Changing a nanobody against a DUF2288 protein

Our target was a DUF2288 domain-containing protein from a Porticoccaceae bacterium.

Target sequence: MDDLRDHLNLETGKISWRELQKHYAAGNVMAVCKGADLIEIAIAFHEDKRSRVESWLSDKTLFEIDDQLALKLHETDAEHWAVVIPPFVLVQET

Starting nanobody, numbered sequentially along the chain: EVQLLESGGGLVQPGGSLRLSCAASGRTFSSYAIGWFRQAPGKGREFVATIGTAGSLTYYGDSVKGRFTISRDNSKNTAYLQMNSLRAEDTAVYYCAAGSLYDMFRNYNQEDDYWGQGTQVTVSS

Every structure and effect described here was predicted by a structural model, and none was measured.

We began in the nanobody's CDR3 with Y102->H, and the predicted interaction with the target was greatly weakened. The tyrosine had hydrogen-bonded to the target's D48 while lying against R50, V53 and E54. With histidine, the model could not place the nanobody reliably. Presumably the smaller ring could not supply both the reach and the surface. We kept the starting design.

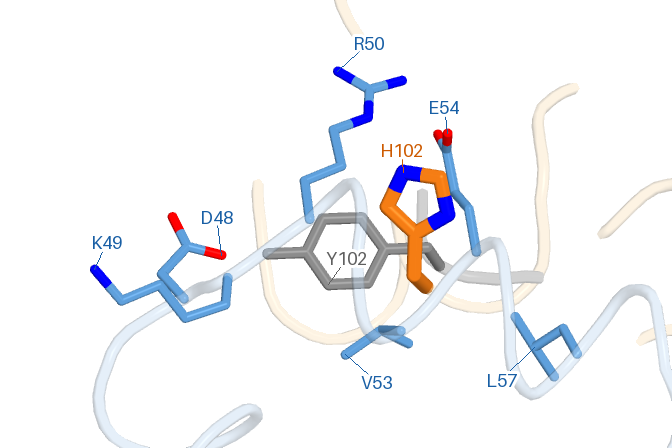
Y102->H near target D48, R50, V53 and E54, with the old side chain gray, the new one orange and target residues blue. Throughout, dashed lines are the polar contacts of just the one model drawn; the text follows the consensus of the predictions, so the two can differ.

Taken on its own, F105->I, also in CDR3, appeared neutral for predicted binding. Phenylalanine had rested on the target's F88. Isoleucine touched both F88 and M30, while the nanobody's L101 lost its own contact with M30. That looked like an even trade between hydrophobic contacts, and F105 stayed.

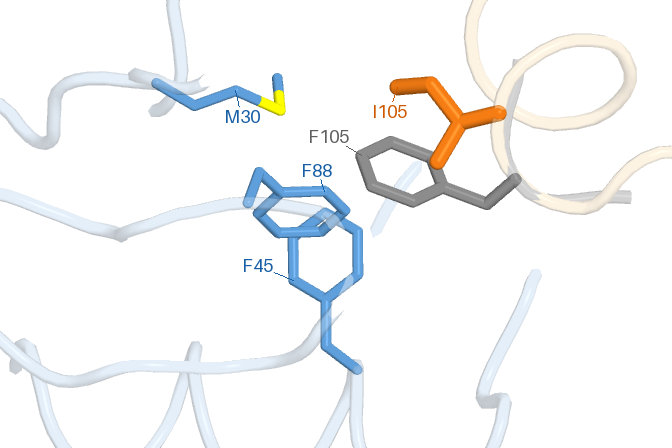
F105->I with target M30, F45 and F88.

Relative to the best design so far, G52->N in CDR2 sharply weakened the predicted association. Glycine had only grazed the target's E64, and the variant had no dependable bound structure. But notice the neighbors: nanobody residues 53 through 57 all hydrogen-bonded to E64. A side chain at 52 may have crowded or reshaped that loop, so we kept glycine.

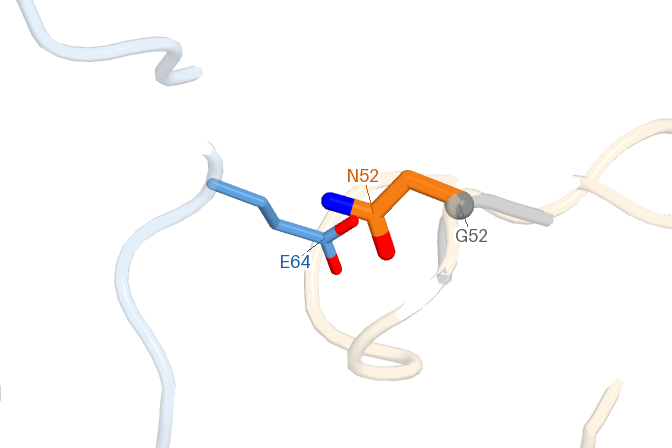
G52->N overlaid on the earlier design's pose, beside target E64.

In the T58->Y variant, further along CDR2, the modelled interaction was strengthened. Threonine had offered only a hydrogen bond from its backbone to that of the target's G27. Tyrosine preserved it, lay across A26 and G27, and hydrogen-bonded to the backbone of A25. Such small residues leave the end of a helix exposed, which probably suited a flat ring. This became the best design so far.

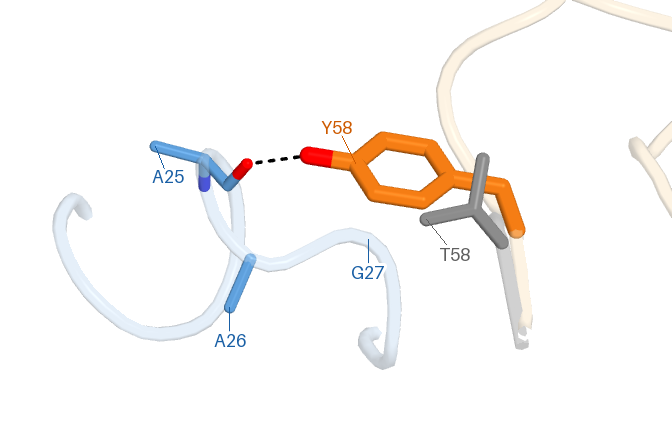
T58->Y with target A25, A26 and G27.

Taken together, S56->Y/L101->Y appeared to disfavor binding strongly, and no convincing complex was predicted. In CDR2, S56 had touched the target's Y24 and hydrogen-bonded to E64 and the backbone of I65. In CDR3, L101 had leaned on the target's M30 and E64. Either tyrosine might have been too bulky, but we could not tell which, and we kept neither.

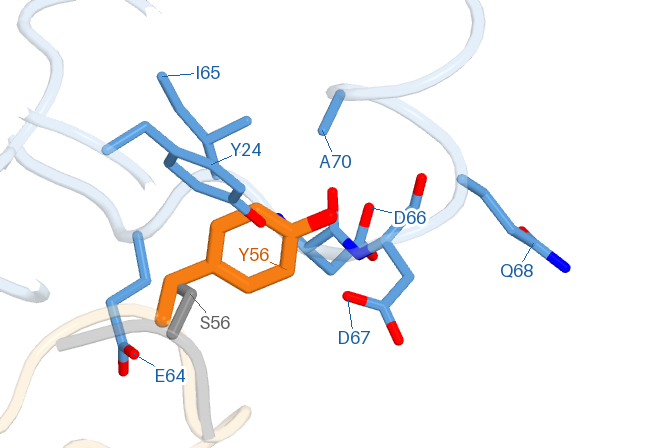
S56->Y overlaid on the earlier design's pose, with target residues including Y24, E64 and I65.

Compared with the best design so far, Y108->D in CDR3 greatly weakened the computed association, leaving the binding mode uncertain. The tyrosine had made no lasting contact with the target, so lost contacts did not explain this. One possibility was repulsion between the new carboxylate and the target's nearby D48. The change was dropped.

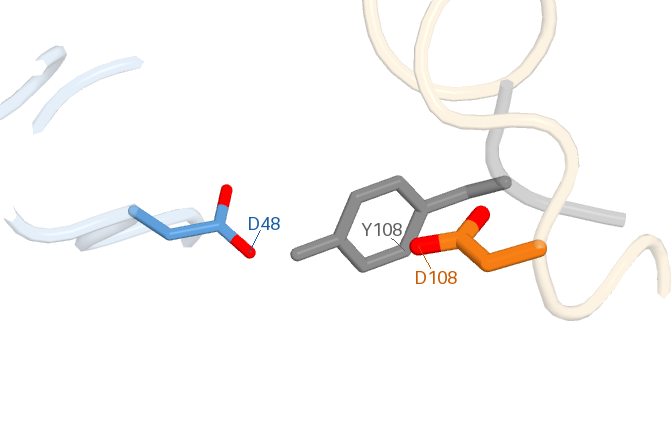
Y108->D overlaid on the earlier design's pose, near target D48.

With T53->W in CDR2, the predicted interaction was again much weaker. Threonine had hydrogen-bonded to the target's E64 through both backbone and side chain, whereas the tryptophan variant found no trustworthy fit. A small hydroxyl group is a natural partner for a carboxylate, and a large indole probably could not take its place. T53 remained.

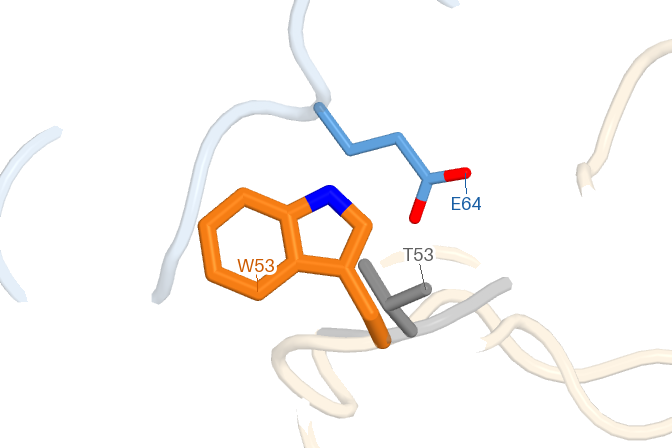
T53->W beside target E64.

By itself, R106->W in CDR3 appeared to count heavily against predicted binding. Arginine had hydrogen-bonded to the backbone of the target's F45, close to the acidic D48. With tryptophan, the model settled on no clear arrangement. The site seemed to need a long, flexible, positively charged donor, so we retained arginine.

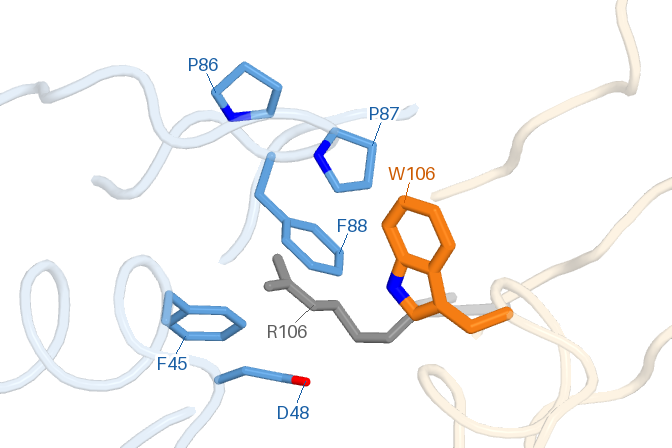
R106->W overlaid on the earlier design's pose, with target F45, D48, P86, P87 and F88.

Against the best design so far, L101->Y/Y102->L weakened the modelled association severely, and the complex became ill-defined. This swapped adjacent CDR3 residues. L101 had contacted the target's M30 and E64, while Y102 had covered F45, R50 and V53 and hydrogen-bonded to D48. Leucine could not make that bond, although the tyrosine at 101 may also have hurt. We discarded both.

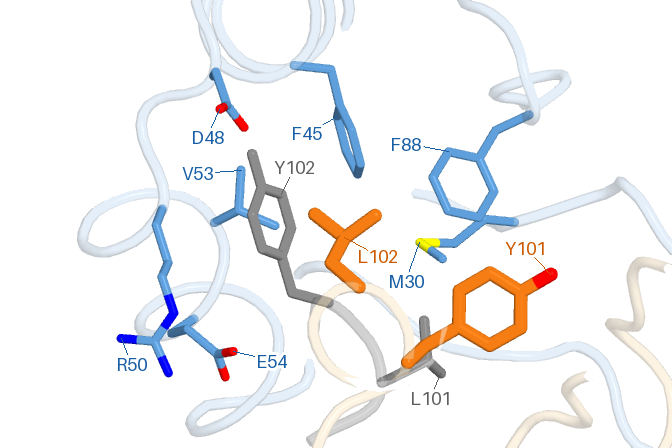
L101->Y/Y102->L overlaid on the earlier design's pose, with target residues including M30, F45, D48 and R50.

In the Y102->T/Q110->Y variant, the predicted interaction was far weaker, with no reliable placement on the target. In CDR3, Q110 had had no regular partner, whereas Y102 had spanned the target's F45, D48, R50 and V53. Threonine has a hydroxyl, but on a much shorter side chain. That made position 102 the likelier cause, though the pair could not prove it. Neither change was kept.

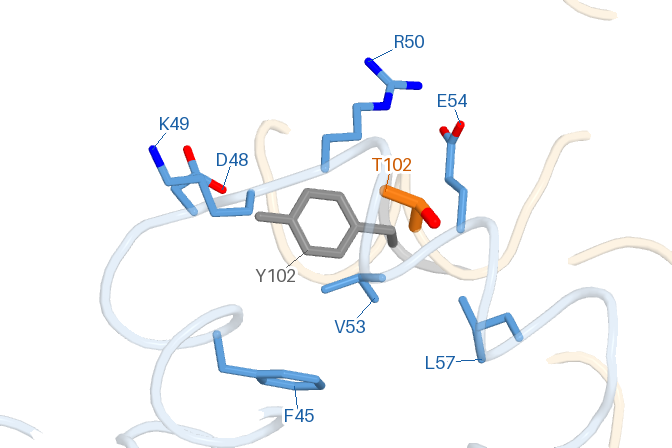
Y102->T with target residues including F45, D48, R50 and V53.

Considered alone, G52->P appeared strongly unfavorable for computed binding. Once more we gave up a glycine that scarcely met the target's E64, and once more the model lost a credible complex. Asparagine and proline have little in common, so their shared result suggested that CDR2 needed glycine's small size or backbone freedom. G52 stayed.

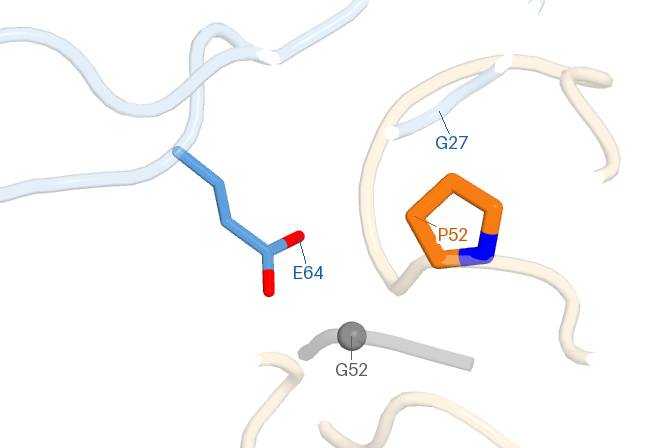
G52->P with target G27 and E64.

Relative to the best design so far, Y58->I/D103->E greatly weakened the predicted association and left no well-defined pose. The nanobody's Y58 had lain along the target's A25 to G27. In CDR3, D103 had formed a salt bridge with the target's R50, close to the like charge of E54. Isoleucine removed the ring, and the longer glutamate may have upset that balance of charges. We could not separate these effects and kept neither change.

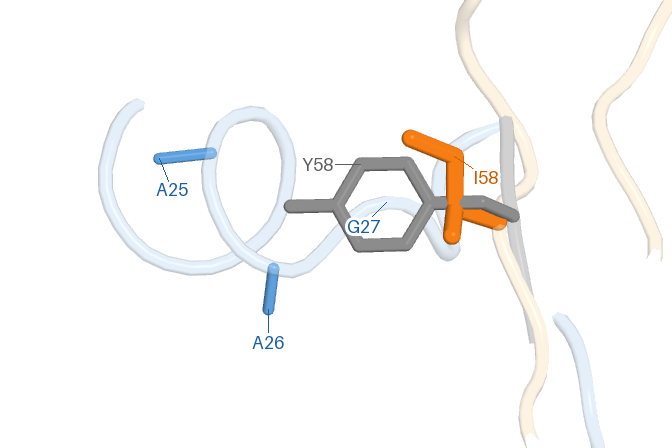
Y58->I overlaid on the earlier design's pose, with target A25, A26 and G27.

When we made L57->M in CDR2, the modelled interaction was strengthened. Leucine had touched the target's N28, V29, E64 and F88. Methionine gave up N28, added G27 and M30, and preserved the backbone hydrogen bond to E64. Elsewhere, the nanobody's S56 settled against target E64 and its Y102 against F88, while L101 drew away from E64. The flexible, unbranched chain probably fitted this hydrophobic patch more comfortably, and we carried it forward.

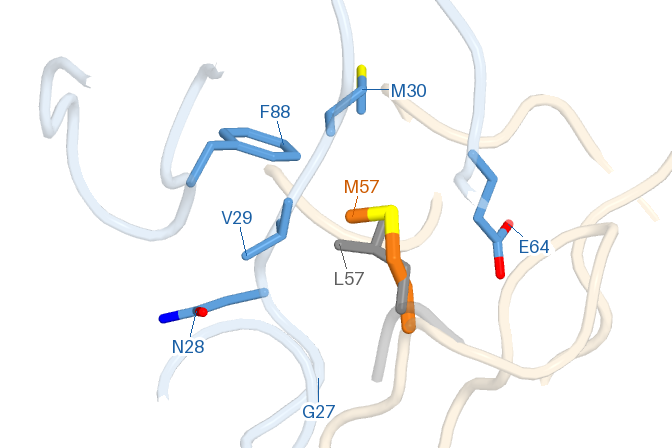
L57->M with target G27, N28, V29, M30, E64 and F88.

From there, M57->Y on its own appeared to disfavor predicted binding strongly. Methionine had nestled among the target's G27, V29, M30, E64 and F88, but the tyrosine variant could not be positioned with any certainty. The site had accepted leucine and methionine, so a broad, rigid ring was likely the wrong shape. M57 stayed.

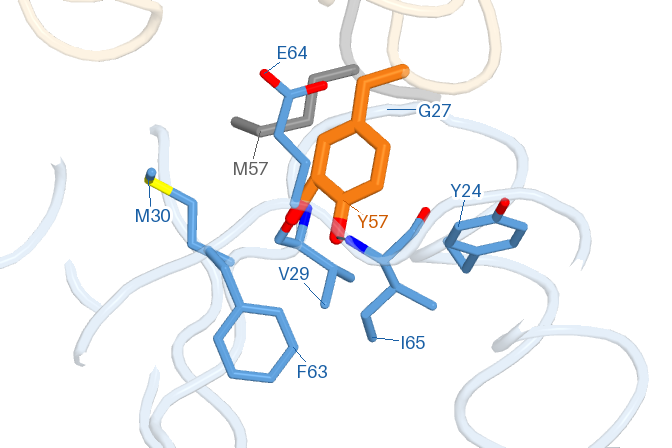
M57->Y with target residues including G27, V29, M30 and E64.

Set against the best design so far, S56->G greatly weakened the computed association, and here we could see what went missing. Glycine kept the backbone hydrogen bond to the target's E64 but lost serine's side-chain bonds to E64 and the I65 backbone, along with its packing against Y24 and E64. The nanobody's A54 also left target D66 and its M57 left G27, though L101 regained E64. The hydroxyl seemed to anchor the loop, and we kept it.

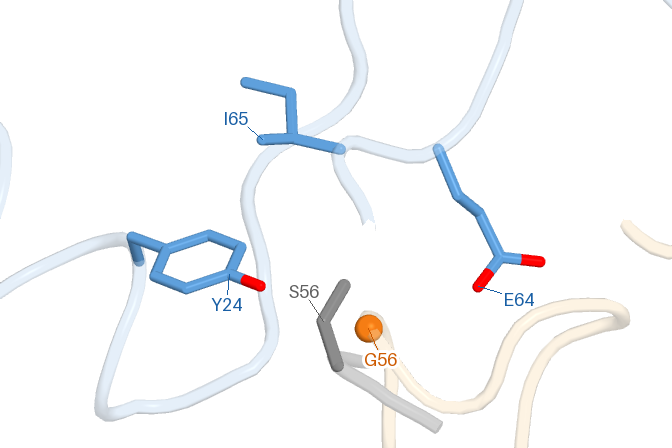
S56->G with target Y24, E64 and I65.

In the R106->Y variant, the predicted interaction was much weakened, and the binding mode was unresolved. Arginine had by now been resting against the target's D48 and F88 as well as hydrogen-bonding to the backbone of F45. Like tryptophan, tyrosine can donate a hydrogen bond, so arginine's charge and reach were probably what mattered. We left it in place.

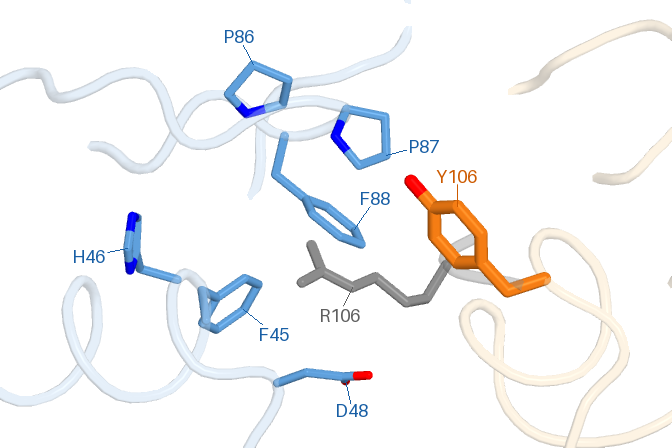
R106->Y overlaid on the earlier design's pose, with target residues including F45, D48 and F88.

Taken as a pair, S31->D/Y108->R appeared to favor predicted binding. Position 31, in CDR1, had no persistent target contact before or after. At 108, arginine formed a salt bridge with the target's D48 that tyrosine could not, despite approaching the like charge of R50. The nanobody's Q110 also came to rest on R50, while its L101 lost target L57. The bridge was a plausible explanation, consistent with aspartate's poor showing at 108, but neither change was tested alone. Both entered the best design so far.

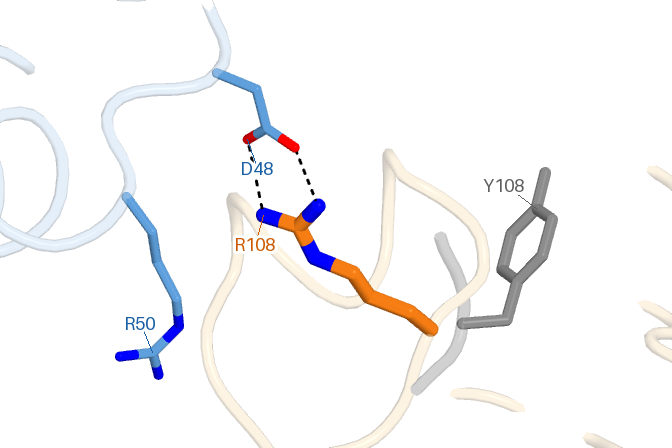
Y108->R with target D48 and R50.

Relative to that design, S100->V in CDR3 weakened the modelled association. Serine had hydrogen-bonded to the target's E54, which valine could only lean against. The nanobody's R106 also lost its packing and salt bridge with target D48. Putting a nonpolar group beside a carboxylate probably cost a useful bond and shifted the loop, so S100 was retained.

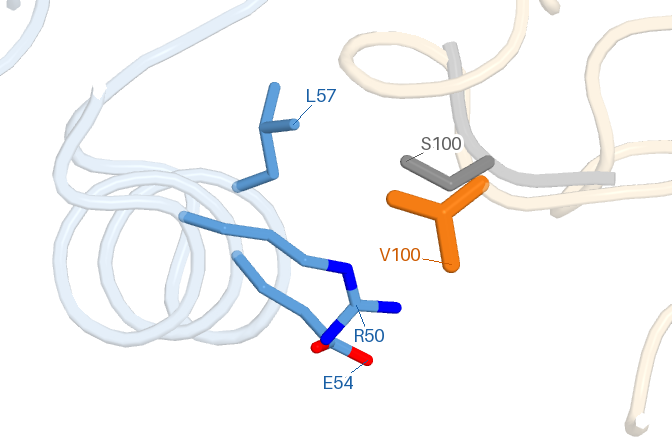
S100->V with target R50, E54 and L57.

In the Y58->F variant, the predicted interaction was essentially preserved. Phenylalanine lost the hydrogen bond to the backbone of the target's A25, but still covered A26 and G27 and kept the backbone bond to G27. This suggested that the ring, more than the hydroxyl, had given tyrosine its advantage over threonine. With nothing gained, we kept Y58.

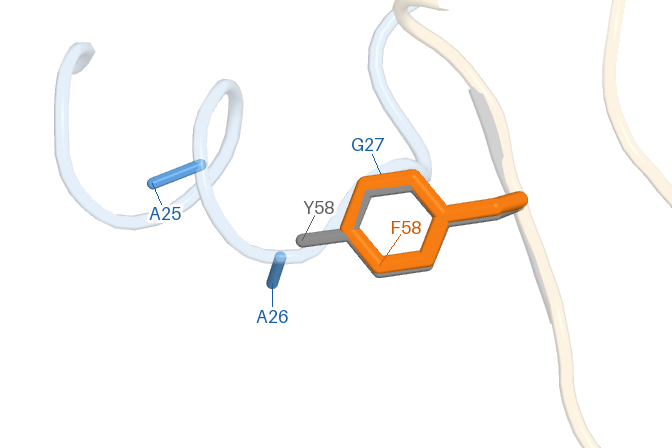
Y58->F with target A25, A26 and G27.

The best design overall therefore carried S31->D/L57->M/T58->Y/Y108->R. It was predicted to bind far better than the starting nanobody, and its interface was modelled with confidence.

Final sequence: EVQLLESGGGLVQPGGSLRLSCAASGRTFSDYAIGWFRQAPGKGREFVATIGTAGSMYYYGDSVKGRFTISRDNSKNTAYLQMNSLRAEDTAVYYCAAGSLYDMFRNRNQEDDYWGQGTQVTVSS

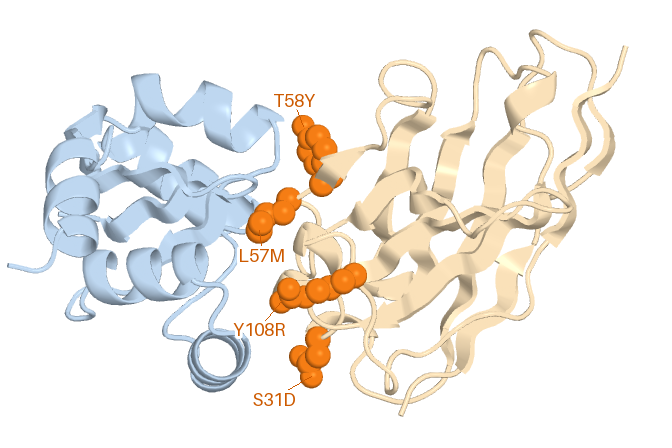
The final complex, with the target pale blue, the nanobody pale orange and the side chains that differ from the start as orange spheres.

So what did this target want? In CDR2, the predictions favored a compact loop wrapped around the target's E64, with glycine at 52 and small hydroxyl side chains at 53 and 56. Next came a flexible hydrophobic residue at 57, preferably methionine, against the target's V29, M30 and F88, and an aromatic ring at 58 over A26 and G27.

In CDR3, the predictions favored serine at 100 for the target's E54, tyrosine at 102 to cover F45, R50 and V53 while reaching D48, and arginine at 106 for D48 and the F45 backbone. The best design also held leucine at 101 against target M30, aspartate at 103 against R50 and arginine at 108 against D48, although those choices were tested only in paired changes. Position 105 accepted either phenylalanine or isoleucine against the target's F88.

The predictions argued against replacing the nanobody's G52, shrinking its Y102, removing the hydroxyl at 56 or 100, putting aromatic rings at 53, 57 or 106, and placing a negative charge at 108, near the target's D48.